A binder for this site on the CutA1 divalent ion tolerance protein from Burkholderiaceae had a mixed surface to deal with. Prolines and aromatic rings lay among charged side chains and exposed loop backbone, so covering the greasy parts risked burying polar groups without a partner. All structures and binding effects described here were inferred by computation, and none was measured.

Target sequence: MISNIVNAQGLDHMTDTVVLILTTLPSTEAAATLSRQALDTKFAACVTQFAPVHSRYFWQGKFEETEEIVLLFKTTVEMAPKLKEWIARHHPYQTPEILSWPTSAHPAYAQWVAATGLQ

Starting nanobody: QVQLVEYGGGSVQAGGYLRLSCVASGSIFRSYGMGWYRQAPGKERELVASINTYGVTLYADSVKGRFTISRDNAKNTVYLQMNSLKPEDTAVYYCAAILGRRLVADYWGQGTQVTVSS

Folding the sequences together gives this model.
Amino acid sequence: MISNIVNAQGLDHMTDTVVLILTTLPSTEAAATLSRQALDTKFAACVTQFAPVHSRYFWQGKFEETEEIVLLFKTTVEMAPKLKEWIARHHPYQTPEILSWPTSAHPAYAQWVAATGLQ
Amino acid sequence: QVQLVEYGGGSVQAGGYLRLSCVASGSIFRSYGMGWYRQAPGKERELVASINTYGVTLYADSVKGRFTISRDNAKNTVYLQMNSLKPEDTAVYYCAAILGRRLVADYWGQGTQVTVSS
């Protein structure tokens, strides 16, 4: 009997989850270095480096503005905690911005991301 | 509240070396990132090197391969080993404490002069 589980196909949409992790770096070189090192760990499947942006905020009562480089990491639900800790430990800032959220991805892409965590 | 005192500045001929040290007062040194900045006459103060509490370092392109930043948490001290010095390295060097809101210093030392003659 060939099992034709359409509802299990719907439940497989939860395996189509990619976790996005965002951080900011002080320069394109620092961003490129962190990106390559993260990929070497196999904790991230892909890292997207954005063009320079302006970050604006208050720190200790003073308005600050600086140019930064955004990195967007793509990983699995299983690897995301390890990747966040790894980024924190290898980030040049003392208190880096490290944000993560799950997202629904096209199934082929999610499968590609998941394969990176297999060593 | 952090007080920073730099040591080790001076004059040296091109190709020489110097080692700067910066002693921090206060019990929370282990909680700060540290950095060395420099300011040549008529120029803006620029980051030379930084080191966070995990030991992650970052260097300005102009000093990579020649300068090494390190920290000794037991002595509340950060160092800058400056090798292969060039006349362009002539500046006042400032130790800085960074609370981790990027590489913007929160506390500064008084500065120490480094002069490199050709």

Residue numbers run sequentially along each chain and follow no antibody scheme. At the start, the binder's CDR2 lay along target residues R89 to Q94, while CDR3 reached the target's P26, Y57, W59, Y93 and T95. Each mutant was made from the best design so far.

V56→N/G100→Y was a probable improvement, and a large one. In CDR2, valine had rested against target H90, H91 and P92. Asparagine gave up the proline but hydrogen bonded to the backbone of target R89 and H91. In CDR3, glycine's backbone hydrogen bond with target T95 gave way to a tyrosine lying against target W59. Nearby, binder R101 gained a salt bridge to target E64, while binder D106 lost its hydrogen bond to the tryptophan. Covering that broad ring plausibly helped, though neither mutation was tested alone. Both were carried forward.

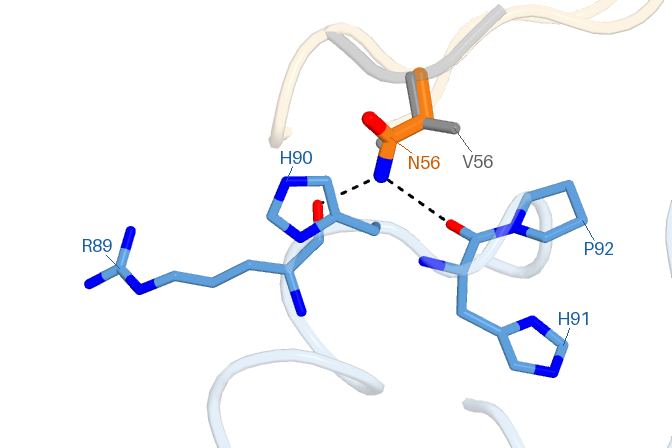
V56→N beside target R89, H90, H91 and P92, with the old side chain gray, the new one orange and target residues blue. Here and below, any dashes link polar atoms that lie close in one sampled model; the text counts only contacts that most of the models share.

The prediction for G33→A/N56→V placed it above the best design so far. The restored valine traded asparagine's hydrogen bonds for renewed contact with target P92, so those bonds were apparently dispensable. In CDR1, alanine kept glycine's backbone hydrogen bond to target Q94. Binder L99 gained contact with that glutamine, while binder N52 lost it, along with a bond to the target's Y93 backbone. These exchanges did not clearly explain the gain. Both mutations stayed.

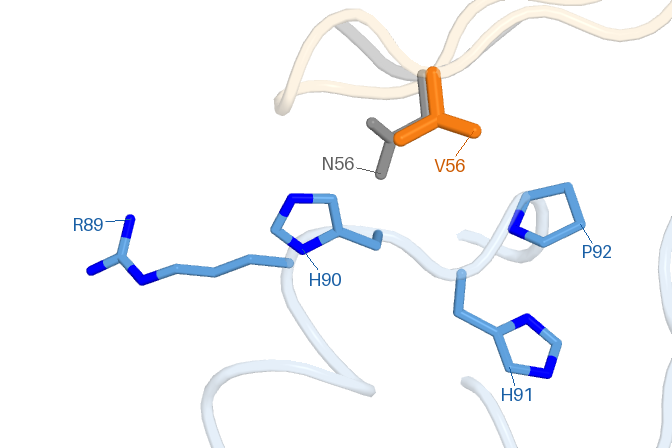
N56→V with target R89, H90, H91 and P92.

The L58→Y mutant was a keeper, expected to bind better. Leucine at this CDR2 position had touched target P92, whereas tyrosine settled against target P26 and S27. As a lone mutation, it earned the credit itself. Aromatic faces often pair well with proline rings, and the longer side chain probably reached this loop more comfortably.

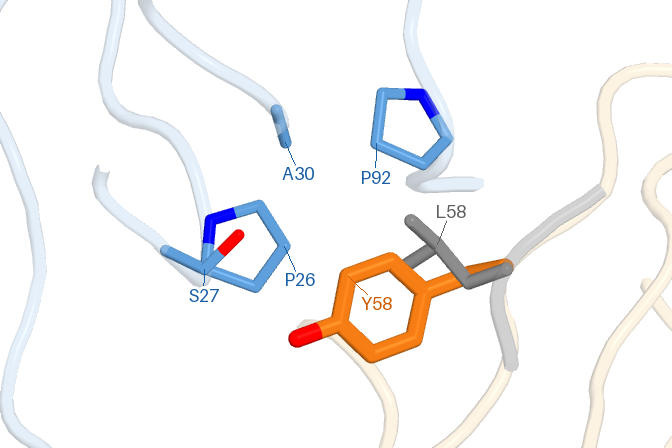
L58→Y among target P26, S27, A30 and P92.

The A33→T/T53→N mutant was predicted to perform far worse than the best design so far. Binder A33 and T53 had both held target Q94 through their backbones, and T53 had added another hydrogen bond and close packing. The mutant could not be placed reliably, so its contacts were unknown. Crowding around the glutamine was one possible cause.

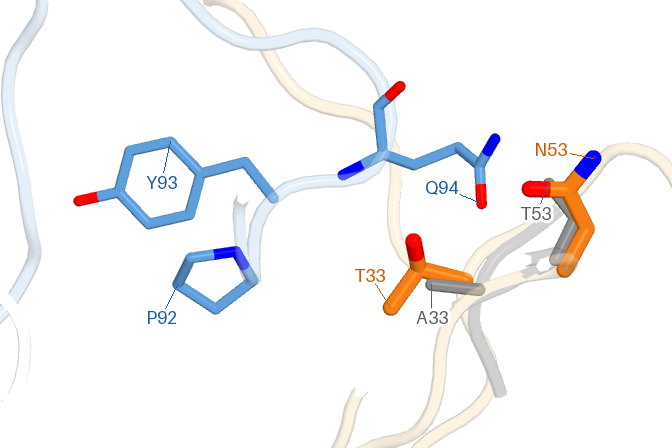
A33→T/T53→N laid onto the earlier design's pose, near target P92, Y93 and Q94.

In computed binding, Y32→K/Y100→S was a long step backward. Position 32 in CDR1 only grazed target Q94 with either residue. Binder Y100 had by now been touching both target W59 and T95, but serine reached only the tryptophan, and neighboring binder L99 lost its backbone hydrogen bonds to T95. The ring may have helped seat CDR3, although the new lysine could also have mattered.

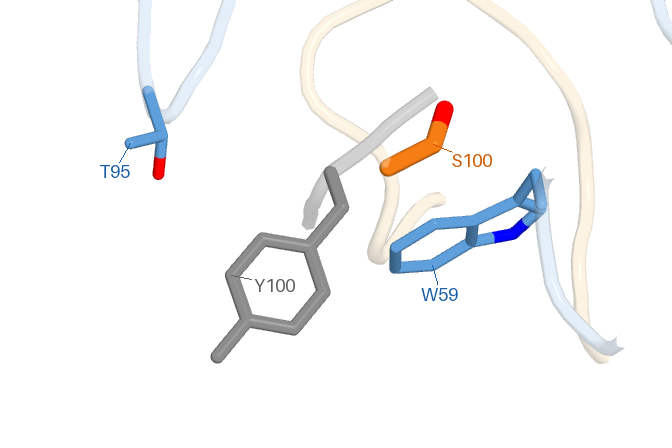
Y100→S next to target W59 and T95.

With S50→T/R102→G/L103→F/A105→P, predicted binding went up. In CDR3, phenylalanine kept leucine's contacts with target P26 and Y93 and added P92, a ring-rich patch well suited to an aromatic side chain. Glycine surrendered arginine's packing and its salt bridge to target E68, and merely brushed Y93. Binder position 50 made no lasting contact either way, and P105 only skimmed target W59.

Elsewhere, binder V104 and D106 moved against that tryptophan, while binder R101 lost its salt bridge to target E64 and paired with E68. Glycine and proline may have reshaped the loop, but the individual effects could not be separated. All four mutations were carried forward.

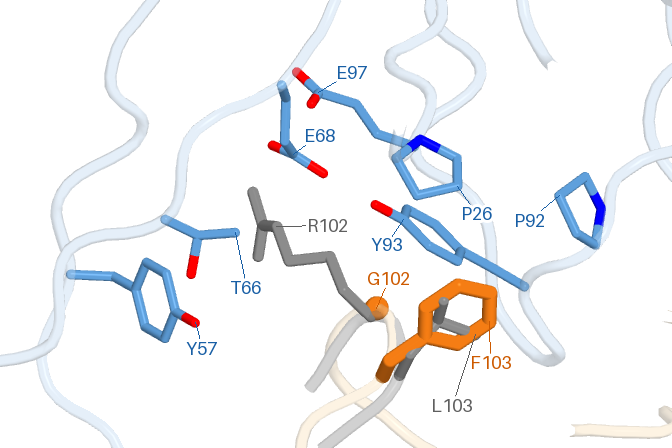
R102→G/L103→F with target residues including P26, Y57, E68, P92 and Y93.

Y58→H/Y100→N was a probable impairment. The smaller histidine held target P26 but lost S27. Asparagine still touched target W59 and added a hydrogen bond to target Y57. However, binder V104 and D106 stopped packing against the tryptophan, and binder L99 lost its backbone-to-backbone bond with target T95. The new contacts, including a salt bridge from binder R101 to target E97, apparently did not compensate.

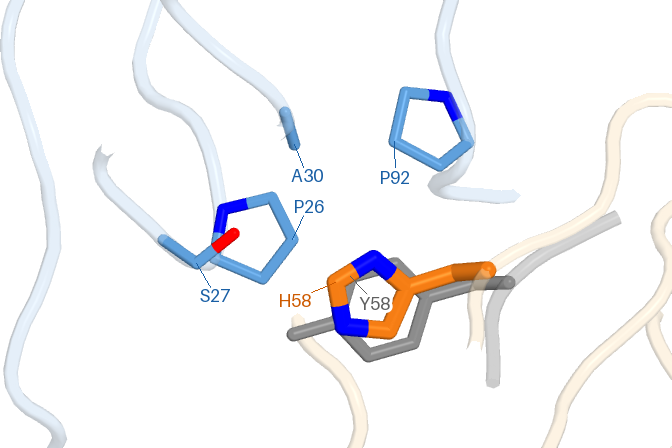
Y58→H near target P26, S27, A30 and P92.

Modelling put Y58→R far below the best design so far. Tyrosine had covered target P26 and S27, while the arginine mutant yielded no trustworthy binding geometry. A flexible, charged chain was presumably a poor substitute for a ring beside the proline.

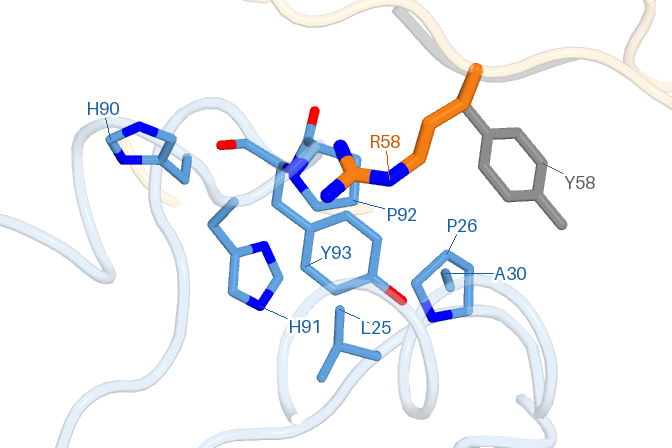
Y58→R laid onto the earlier design's pose, with target residues including P26, A30 and P92.

The Y58→F mutant brought no real gain or loss in predicted binding. Phenylalanine met target P26 and S27 just as tyrosine had, suggesting that the ring did the work and the hydroxyl added little. Tyrosine was retained.

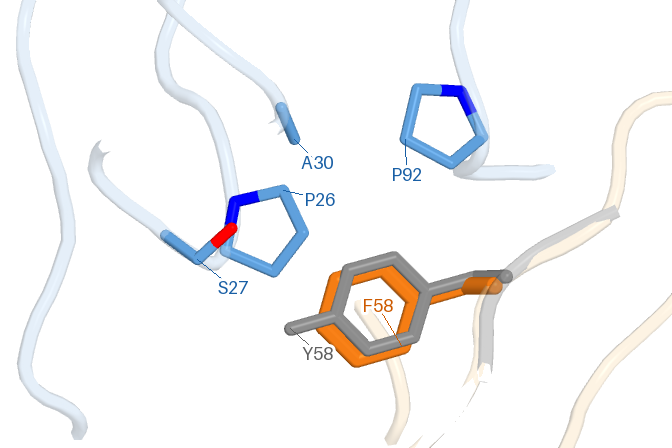
Y58→F alongside target P26, S27, A30 and P92.

Against the target, N52→D/L99→K/Y100→L/D106→S was computed to perform much worse. Binder N52 had hydrogen bonded to the target's H91 backbone, L99 had bonded to target T95, and Y100 and D106 had leaned on target W59. No dependable complex emerged to show what replaced these contacts. Aspartate cannot donate a hydrogen bond as asparagine's amide does, but that was only one candidate explanation.

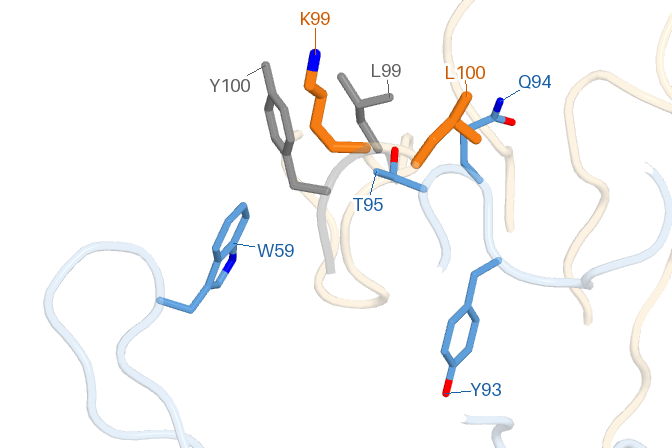
L99→K/Y100→L laid onto the earlier design's pose, beside target W59, Y93, Q94 and T95.

For expected binding, Y58→N/R101→H/V104→F/D106→N was a major setback. Binder N58 scarcely reached target P26 and P92, and H101 replaced arginine's salt bridge to target E68 with a hydrogen bond while losing target Y57 and W59. Binder F104 spread across both those rings and target E64 and T66, and N106 stayed on the tryptophan. The backbone pairing of binder L99 with target T95 disappeared. Wider coverage at one position seemingly could not offset the other losses.

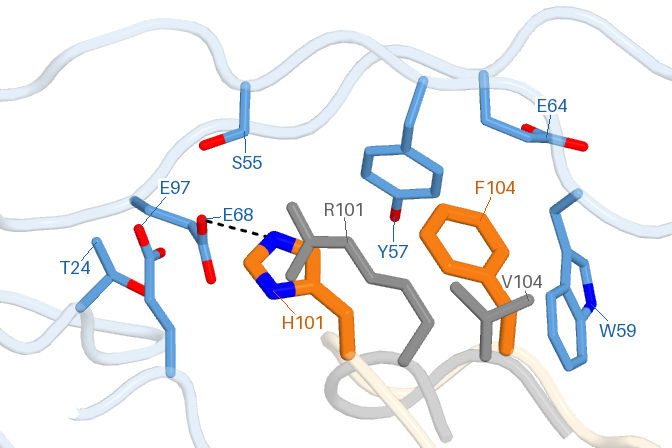
R101→H/V104→F with target residues including Y57, W59, E64 and E68.

When Y54→V/F103→L was made, modelled binding fell sharply. In CDR2, tyrosine had lain against target R89, which the short valine hardly reached. In CDR3, leucine kept target P26 and Y93 but let go of P92. Each mutation removed a ring and some packing, so either could have been responsible.

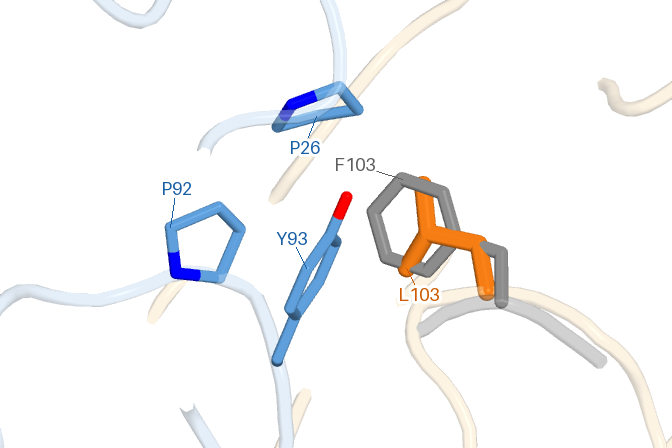
F103→L against target P26, P92 and Y93.

G102→V/F103→P was a probable impairment, and a severe one. Valine made fuller contact with target Y93 than glycine had, but proline abandoned the target's P26, P92 and Y93 patch for T66. Binder L99 again lost its backbone pairing with target T95. Removing the aromatic ring while stiffening the loop likely unsettled CDR3.

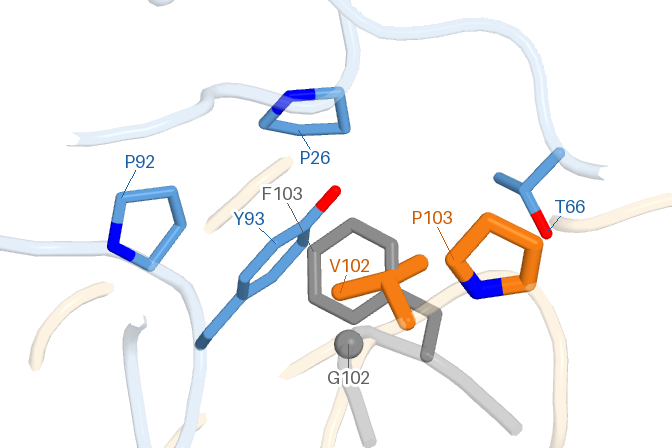
G102→V/F103→P with target P26, T66, P92 and Y93.

The calculation placed N52→T/Y58→L/R101→P/G102→P far below the best design so far. Binder T52 touched target P92 and Q94 but lacked asparagine's bond to the H91 backbone, and L58 exchanged target S27 for P92. Binder P101 still met target Y57 and W59 but could form no salt bridge, while P102 rested on target Y93. Much packing survived, so lost polar contacts or the rigid proline pair may have added to the cost of removing the tyrosine.

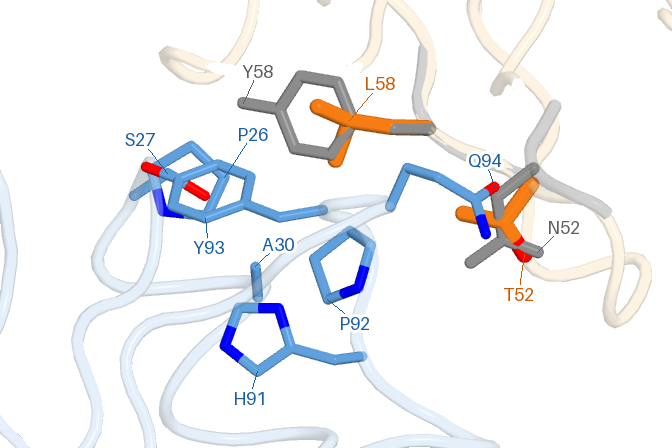
N52→T/Y58→L with target residues including P26, S27, H91, P92 and Q94.

The Y54→K/F103→P mutant was one to drop, with far weaker binding predicted. Lysine left target R89, perhaps repelled by the like charge, and only grazed target A88. Proline once more swapped phenylalanine's patch for target T66, and the backbone pairing of binder L99 with target T95 broke. Seeing this pattern with different partner mutations cast suspicion on the proline without isolating it.

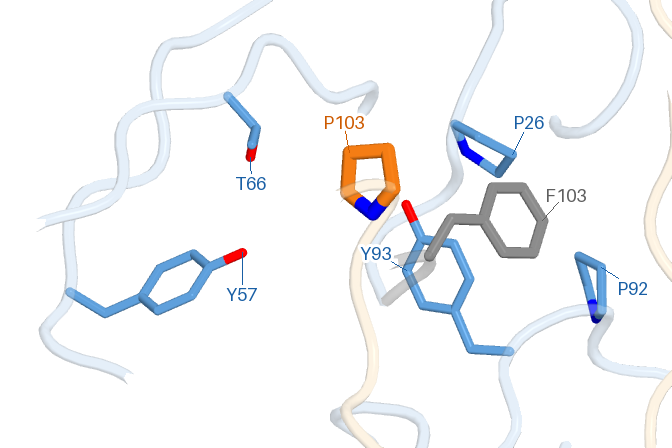
F103→P among target P26, Y57, T66, P92 and Y93.

The N52→H/R101→A mutant was expected to perform far worse than the best design so far. Histidine bonded to the target backbone at Y93 instead of H91, and binder V56 lost touch with H91 too. Alanine stayed against target Y57 and W59 but forfeited the salt bridge to E68. Either the bulkier CDR2 residue or the missing charge could have explained the drop.

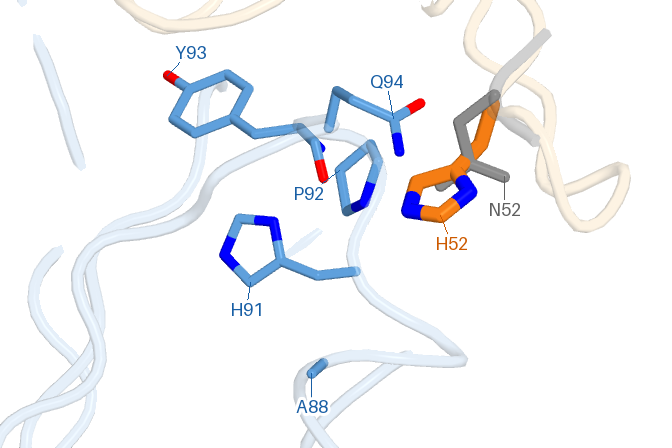
N52→H near target A88, H91, P92, Y93 and Q94.

The best design overall carried G33→A/S50→T/L58→Y/G100→Y/R102→G/L103→F/A105→P. It was predicted to bind far better than the starting nanobody, with a confidently modelled interface.

Its sequence: QVQLVEYGGGSVQAGGYLRLSCVASGSIFRSYAMGWYRQAPGKERELVATINTYGVTYYADSVKGRFTISRDNAKNTVYLQMNSLKPEDTAVYYCAAILYRGFVPDYWGQGTQVTVSS

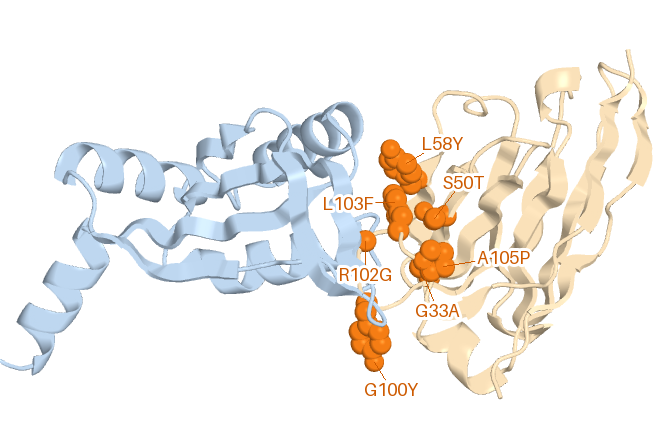
The whole final complex, with the target pale blue, the binder pale orange and side chains that differ from the start as orange spheres.

Taken together, the predictions favored aromatic rings over the target's prolines and tryptophan. The cleanest evidence was for tyrosine or phenylalanine at binder position 58, against target P26 and S27. Combined mutations also supported F103 on target P26, P92 and Y93, Y100 on target W59, and Y54 along target R89. Around those rings, the favored binder kept specific polar contacts: N52 to the target's H91 backbone, a small A33 and T53 to target Q94, the L99 backbone to target T95, and a positive R101 to target E68.

The predictions disfavored arginine at binder position 58, as well as combinations that shrank the aromatic side chains, enlarged the residues around target Q94, removed the charge at binder position 101 or put proline at positions 101 to 103.